Student: The feature that catches my eye on this target is its only tryptophan, in a loop right behind a methionine and a phenylalanine that end a helix. What is the target, and what is set against it?

Tutor: It is the delta subunit of formate dehydrogenase from Sporichthya, possibly just one domain of it. The binder is a nanobody, a single antibody domain that usually grips with three loops, CDR1, CDR2 and CDR3. Numbers run straight along each chain, not by an antibody scheme.

Target sequence: MNTKPPPRPAVKQAMAIAAQYKDKPGDKAAMMVAAQIRMFWDPHMQKLLRDGIAAGEVDDPVILKAVDLI

Starting nanobody: QVQLVESGGGLVQAGGSLRLSCAASGALDDHVILTWFRQAPGKEREFVAAVRLDGDLTTYLPSVKGRFTISRDNAKNTVYLQMSSLKPEDTAVYYCGGQPFGTGGTFYDPDYWGQGTQVTVSS

Co-folded model of the target and the binder:
């Protein structure tokens, strides 16, 4: 097994959003990530993020919590 | 270039209400998010509420959900923030900003925003 494929674009974008809040409490960071995805991402992009999570591409707890707050 | 002008701020007692307006000086694309922020002295700018101009999708900061309502008047290119059950911690300068959506973005880098309107809630 070489390396796993890179995260899909929706996951990479969510990781970039979460990085903006790395110095904030995790619950506040998750709320802001969720708000940005809710407003800036259409339903198809939101599904792509959920697909990436289901595929194991995400281990950041901020993103995992944010998906539940969308 | 579109300019945004906020109005409707003022001094109000706790428990009171205010309605803020965000009026655009030019045509707004339907593919725009219009967002309300606030900033209290010595604090970071905080997202409050937003609406996508291509429909009715809205979102709110959890601490204001149920107390604040965002709406729009298509005929006048104006978005409103109805604020009810105001608390002293709602005291801030309120700004509206506009930015596109679809492929990502962030609340904190709008393409344009206004000069702000002061809201002061006394106890």
């Amino acid at each position: 097994m070489n390396t796993k494929p890179p995260p899909r674009p929706a996951v990479k974008q969510a990781m970039a959003i979460a990085a903006q809040y790395k110095d904030k409490p995790g619950d506040k960071a998750a709320m802001m990530v969720a708000a940005q995805i809710r407003m800036f991402w259409d339903p198809h992009m939101q599904k792509l993020l959920r697909d990436g999570i289901a595929a194991g591409e995400v281990d950041d707890p901020v993103i995992l919590k944010a998906v539940d707050l969308i | 270039q579109v300019q945004l002008v906020e109005s409707g701020g003022g001094l109000v007692q706790a428990g009171g209400s205010l309605r803020l307006s965000c009026a655009a000086s030019g045509a707004l694309d339907d593919h725009v998010i219009l967002t309300w922020f606030r900033q209290a002295p010595g604090k970071e700018r905080e997202f409050v509420a937003a609406v996508r101009l291509d429909g009715d999708l809205t979102t709110y900061l959890p601490s204001v959900k149920g107390r604040f309502t965002i709406s729009r008047d298509n005929a006048k290119n104006t978005v409103y923030l109805q604020m009810s059950s105001l608390k002293p911690e709602d005291t801030a300068v309120y700004y509206c900003g506009g930015q596109p959506f679809g492929t990502g973005g962030t609340f904190y880098d709008p393409d344009y925003w206004g000069q702000g309107t002061q809201v002061t809630v006394s106890s």

Student: So the tryptophan is W41, behind M39 and F40. How are the swaps judged?

Tutor: By computation alone: a model predicts each complex and how well its interface holds together, and nothing here is measured at the bench. The starting nanobody is the first template, and the model finds no settled way of docking it, so none of its residues has a contact we can trust.

Student: Then take A50E+F101L, in CDR2 and CDR3. Small alanine becomes charged glutamate, and an aromatic ring becomes a leucine.

Tutor: With no reliable contacts to lose, the pair is still predicted to impair binding, and the template stays. The variant doesn't settle either. A new charge at 50 may suit a greasy surface poorly, but that is an inference, and the two swaps can't be separated.

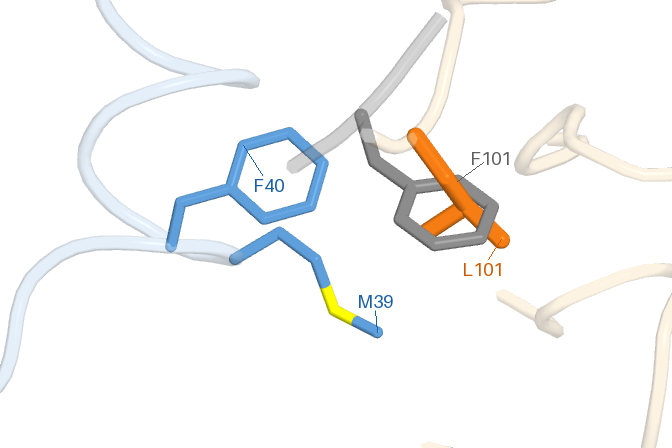
F101L in close-up, with the old side chain gray, the new one orange and the target's M39 and F40 blue. Each close-up shows one of several predicted models, with close polar atoms joined by dashes; a bond that most other predictions lack is treated as absent in the text.

Student: Next is G102N, also in CDR3. Glycine has no side chain, so asparagine adds a polar one.

Tutor: The predicted effect is neutral, and the template is kept. N102 has no dependable contact, just as G102 had none, so the model gives no reason to prefer either.

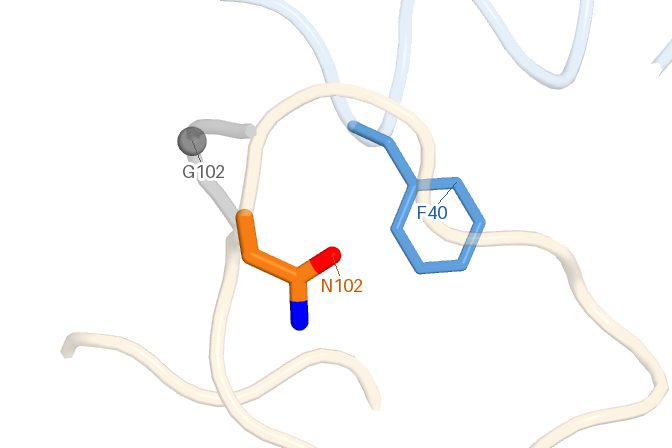
G102N in close-up, with the target's F40.

Student: What about T59Q+G105M? That lengthens a polar CDR2 residue and puts a long, flexible side chain on a CDR3 glycine.

Tutor: Neither old residue has a firm contact. The double variant is predicted to destabilize the complex, so the template is unchanged. Both new side chains are much bulkier, and crowding is a possible cause, but without a settled pose that stays a guess.

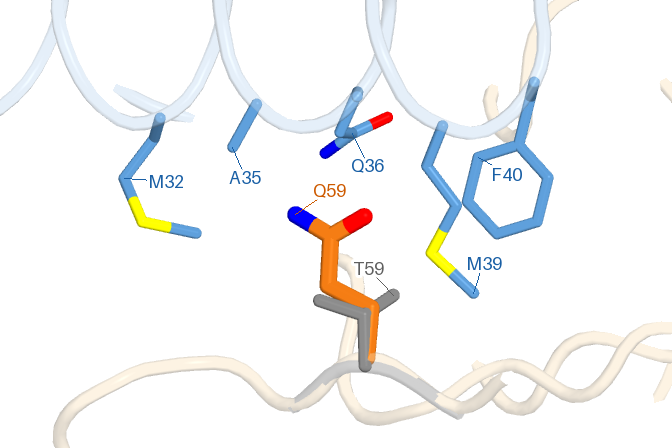
T59Q in close-up, with M32, A35, Q36, M39 and F40 of the target.

Student: A50V+F101K+F107T changes three residues, again in CDR2 and CDR3. Two of them are phenylalanines giving way to polar side chains.

Tutor: All three start without a trusted contact. The predicted effect is negative, and the template stands. The variant loses two aromatic rings, which might have helped against a nonpolar surface, though nothing shows which swap matters.

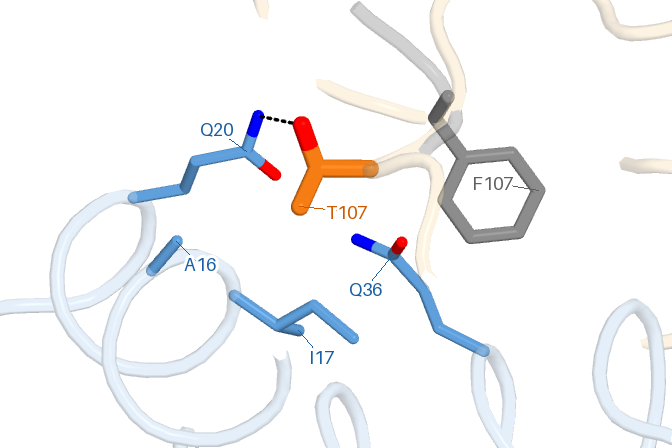
F107T in close-up, with A16, I17, Q20 and Q36 of the target.

Student: Back to position 102, with G102S. Serine is smaller than asparagine, but still polar.

Tutor: Again G102 offers no contact to judge by. Binding is predicted to stay about the same, and the template carries on as it was. S102 finds no clear partner, so the contacts can't tell serine from glycine here.

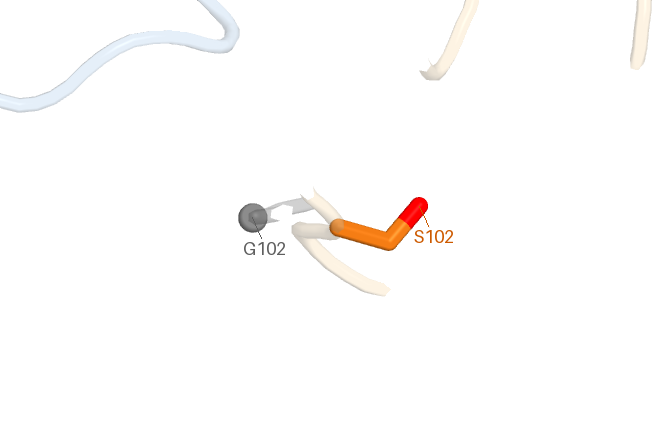
G102S in close-up, where no target residue is close enough to be drawn.

Student: And T103Q, the next residue along? It trades a short polar side chain for a longer one.

Tutor: T103 has no settled partner. The swap makes no real difference in the prediction, so the template remains. Q103 gains nothing definite; extra polar reach alone doesn't fix the docking.

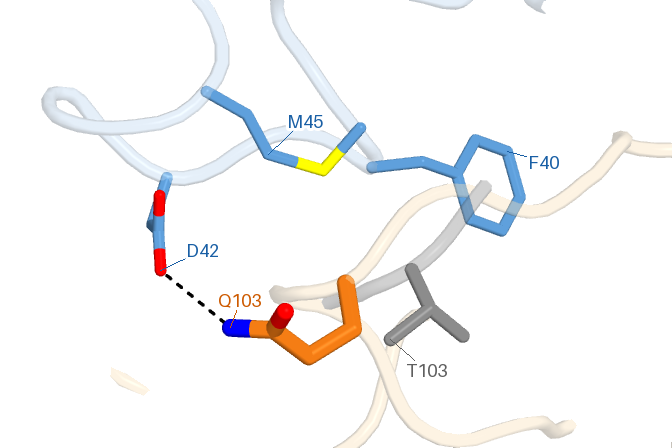
T103Q in close-up, with F40, D42 and M45 of the target.

Student: I33W+T59S+G104D touches all three loops: a large ring in CDR1, a slightly smaller CDR2 residue and a negative charge in CDR3.

Tutor: None of the old residues has a reliable contact. The triple variant is predicted to impair binding, and the template is retained. The bulk of W33 or the charge of D104 could be at fault, but the model can't say which.

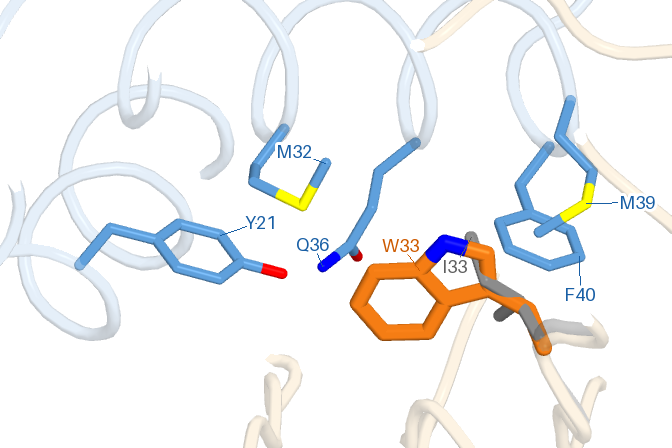
I33W in close-up, with Y21, M32, Q36, M39 and F40 of the target.

Student: Here is another triple, I33V+T103P+G104S. Valine is slightly smaller than isoleucine, proline is stiff and nonpolar, and serine is small and polar.

Tutor: The old residues are as unplaced as before. This time the variant is predicted to improve binding, and it becomes the new template. The nanobody now docks in a definite pose. V33 sits against M39 and F40, while P103 packs against W41 and M45 and its backbone hydrogen-bonds to Q13 and W41. S104 only grazes Q13. Proline's stiffness may help hold CDR3 in shape, but the three swaps came together, so none can claim the gain.

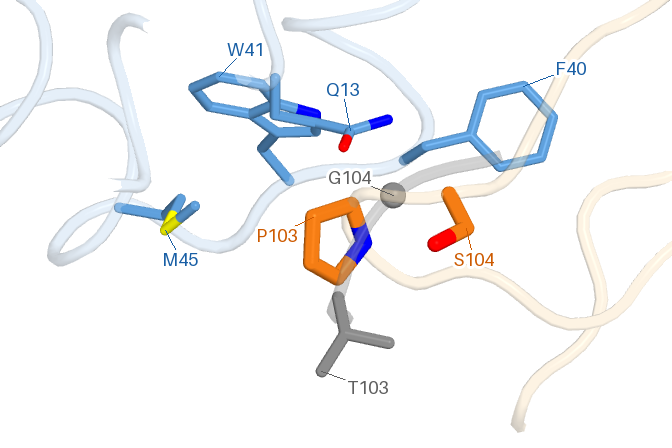
T103P and G104S in close-up, with Q13, F40, W41 and M45 of the target.

Student: So we can finally ask what a residue touches before it changes. What does F107 do, and what of F107Y?

Tutor: F107, in CDR3, lies against M32, A35, Q36, M39 and F40 of the target. Tyrosine keeps the ring and adds a hydroxyl.

Student: That sounds like a mild change.

Tutor: It is predicted to destabilize the complex strongly, so the template holds. The settled pose disappears, and Y107 has no dependable contacts. This swap was made alone, so the result belongs to it. The likely reason is that the polar hydroxyl is poorly placed among mostly nonpolar neighbors.

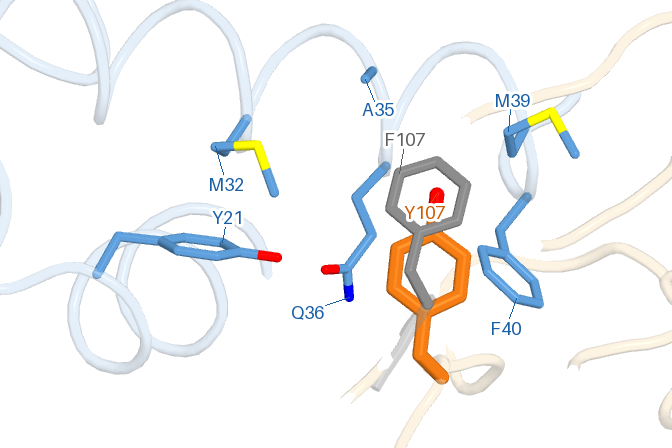
F107Y in close-up, with Y21, M32, A35, Q36, M39 and F40 of the target.

Student: L57I+F107Y repeats that tyrosine and adds a CDR2 swap. What does L57 touch?

Tutor: It packs against R38 and M39. The predicted effect of the pair is strongly negative, and the template doesn't move. The pose is lost again. As F107Y does this by itself, the variant says little about isoleucine at 57.

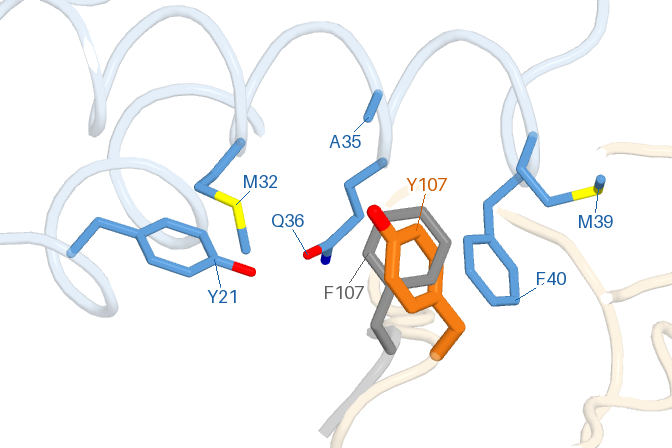
F107Y, here made together with L57I, in close-up with Y21, M32, A35, Q36, M39 and F40 of the target.

Student: L57N+T58S+G105D, then. Leucine becomes polar, threonine shrinks to serine, and a glycine gains a negative charge.

Tutor: L57 packs against R38 and M39, T58 hydrogen-bonds to R38 through its backbone, and G105 does the same to Q36. The triple variant is predicted to impair binding badly, so the template is kept. None of the three new residues holds a reliable contact. Losing leucine's nonpolar surface beside M39 is a plausible cause, but the charge at 105 may matter as much.

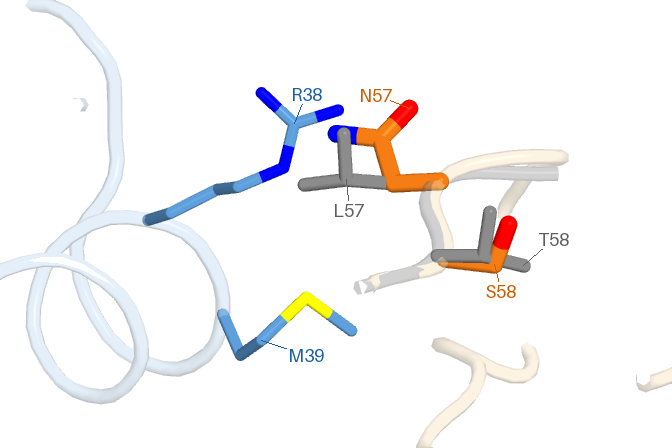
L57N and T58S in close-up, laid onto the template's pose, with R38 and M39 of the target.

Student: What of R52N+F107I? Arginine at 52 is in CDR2.

Tutor: R52 lies along M39, and F107 has the broad contact we've discussed, from M32 to F40. The pair is predicted to destabilize the complex strongly, and the template survives. Both contacts go with the pose. Isoleucine is nonpolar but has no flat ring, which may be why it can't replace phenylalanine; R52N could share the blame.

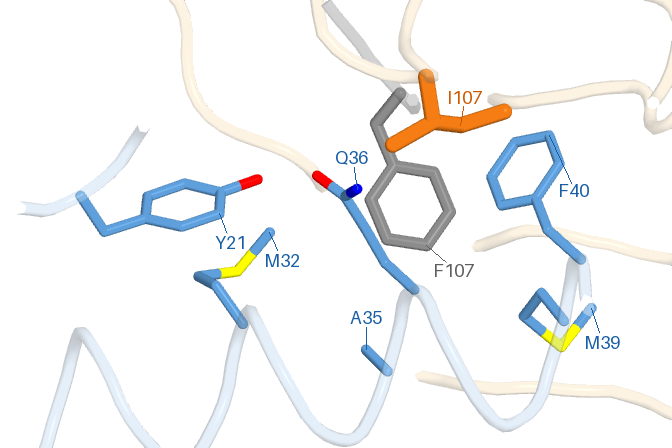
F107I in close-up, laid onto the template's pose, with Y21, M32, A35, Q36, M39 and F40 of the target.

Student: L34M+G105A is next, in CDR1 and CDR3.

Tutor: L34 has no steady contact with the target, and G105 has its backbone bond to Q36. Alanine adds just one methyl group.

Student: And the result?

Tutor: The predicted effect is positive, and this variant becomes the template. A105 now packs against F40, as does the binder's Q99, though the bond from 105 to Q36 is no longer seen steadily. M34 still has no steady contact. A small nonpolar group beside F40 is a reasonable explanation, but L34M came along with it.

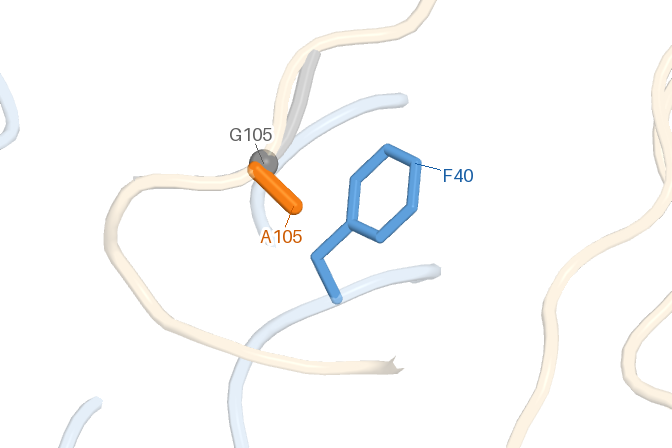
G105A in close-up, with F40 of the target.

Student: Now Y108L, a single CDR3 swap that gives up a ring and its hydroxyl.

Tutor: Y108 packs against Y21 of the target. Replacing it is predicted to improve binding by a large margin, and L108 goes into the template. The leucine packs against both Q20 and Y21, and the neighboring F107 gains a backbone hydrogen bond to Q36. Leucine's smaller, wholly nonpolar side chain probably fits better here, and since the swap is alone, the gain is its own.

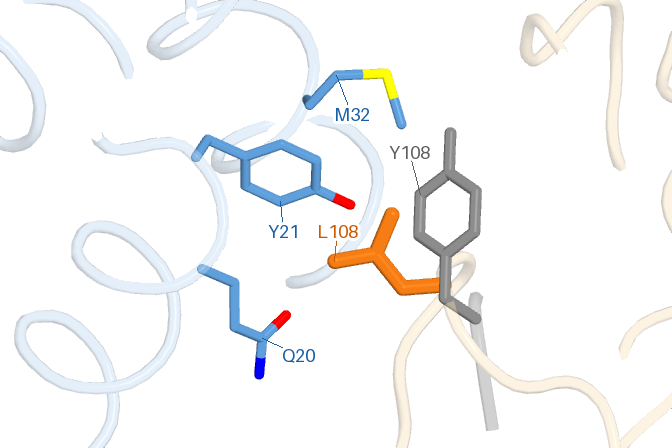
Y108L in close-up, with Q20, Y21 and M32 of the target.

Student: S104L also brings in a leucine, a few residues earlier.

Tutor: S104 makes only slight contact with Q13. Binding is predicted to be essentially unchanged, so the template keeps its serine. L104 touches Q13 just as lightly. With so little contact on either side, the choice of side chain probably counts for little.

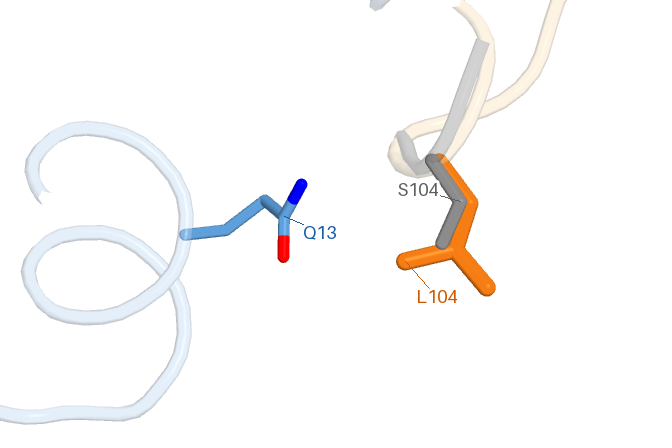
S104L in close-up, with Q13 of the target.

Student: And V32T+T106S, in CDR1 and CDR3?

Tutor: V32 has no steady contact, while T106 hydrogen-bonds to Q20 and Q36. The pair comes out level with the template, which is kept. S106 holds both hydrogen bonds, likely because serine keeps a hydroxyl, and the binder's L61 newly packs against M31. T32 still makes no steady contact.

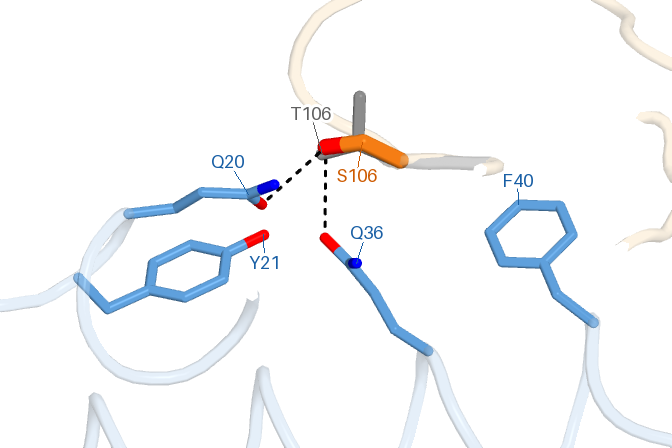
T106S in close-up, with Q20, Y21, Q36 and F40 of the target.

Student: L57Y+L108K puts a ring in CDR2 and a positive charge in CDR3.

Tutor: L57 packs against R38 and M39, L108 against Q20 and Y21. The predicted effect is strongly negative, and the template stays put. Y57 has only a weak hold on R38 and M39. K108 still lies against Q20 and Y21, and the binder's E44 comes close to D23, which has the same charge. The weaker contact at 57 may explain part of the loss, but the two swaps aren't separated.

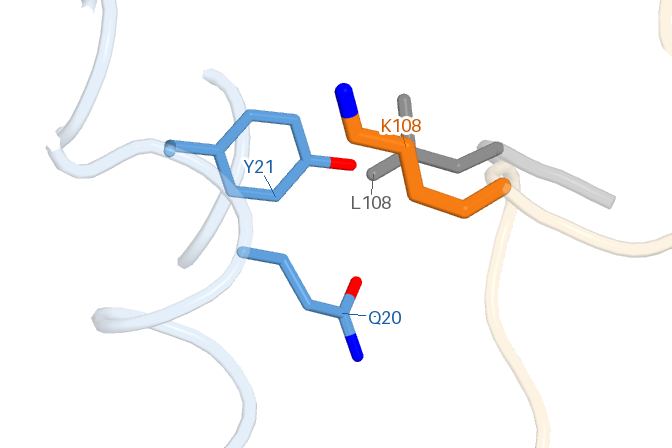
L108K in close-up, with Q20 and Y21 of the target.

Student: G102W+T106N returns to two positions we've seen, this time with a defined pose.

Tutor: Yes, and G102 now has a role: its backbone hydrogen-bonds to the backbone of F40. T106 bonds to Q20 and Q36. The variant is predicted to impair binding severely, so the template is unaltered. W102 has just a faint contact with F40, and N106 keeps Q20 but loses Q36. Further away, the salt bridge from E44 to K24, the packing of A50 on M39 and the backbone bond from F107 to Q36 all vanish. Tryptophan's bulk may push the loop out of place, though N106 could contribute.

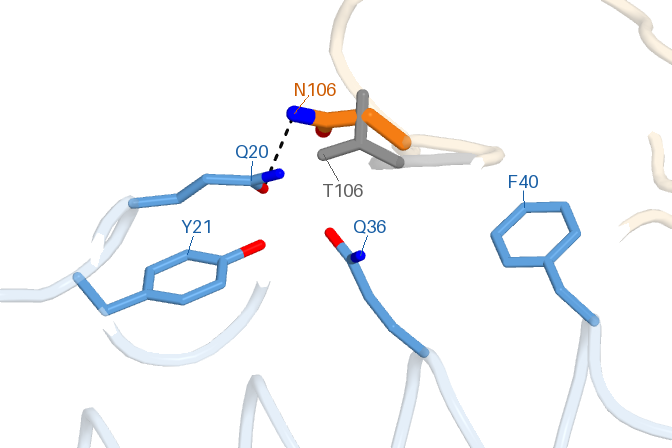
T106N in close-up, with Q20, Y21, Q36 and F40 of the target.

Student: And L57E, made alone? Glutamate could pair with the positive charge of R38.

Tutor: L57 packs against R38 and M39. Glutamate is predicted to destabilize the complex strongly, and the template is unchanged. The salt bridge with R38 does form, and E57 packs against R38, but the contact with M39 is gone. Nonpolar cover over M39 seems to be worth more here than the added charge pair.

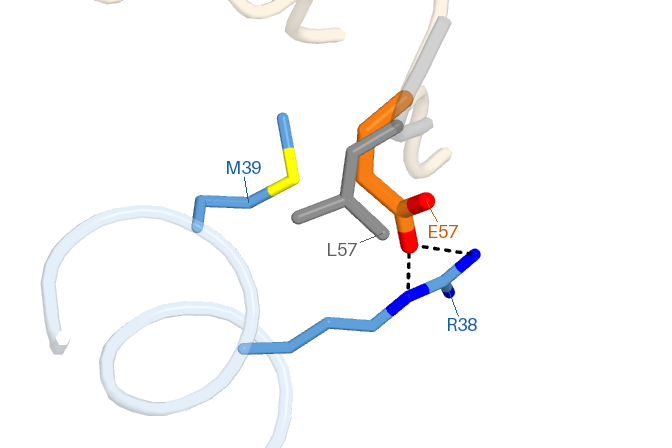
L57E in close-up, with R38 and M39 of the target.

Student: Which design is the overall best, then?

Tutor: The current template, which carries I33V+L34M+T103P+G104S+G105A+Y108L. It is predicted to bind far better than the starting nanobody, and its interface is modelled with moderate confidence. In it, A105 both packs against F40 and has its backbone bond to Q36.

Best design: QVQLVESGGGLVQAGGSLRLSCAASGALDDHVVMTWFRQAPGKEREFVAAVRLDGDLTTYLPSVKGRFTISRDNAKNTVYLQMSSLKPEDTAVYYCGGQPFGPSATFLDPDYWGQGTQVTVSS

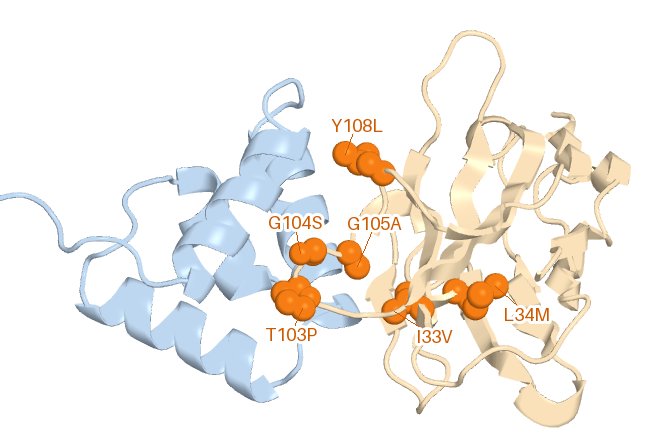
The whole complex, with the target pale blue, the nanobody pale orange and the side chains that differ from the start shown as orange spheres.

Student: What does this target want from a binder?

Tutor: The predictions favor nonpolar cover over the ridge formed by M39, F40 and W41, framed by a few hydrogen bonds. At 107 they favor phenylalanine: tyrosine alone undoes the pose, and the variants with isoleucine or threonine also do worse, though in company. At 57 they favor leucine, since glutamate alone costs a lot even with its salt bridge; asparagine and tyrosine also appear in losing variants. At 108 leucine is preferred to tyrosine, and lysine looks doubtful.

Student: And the smaller residues?

Tutor: Position 105 seems to want something small, such as alanine; methionine and aspartate both sit in losing variants. Position 106 wants a hydroxyl, from threonine or serine, to reach Q20 and Q36. Glycine at 102 leaves room for the backbone bond to F40, and tryptophan there is best avoided, with some doubt because N106 came with it. V33 and P103 cover the ridge from either side, but their gain was shared with S104, whose own position seems tolerant. Around them, A50, R52 and T59 add packing on M39, and E44 pairs with K24. Above all, the predictions advise against putting polar or charged groups where a side chain has to cover M39 and F40.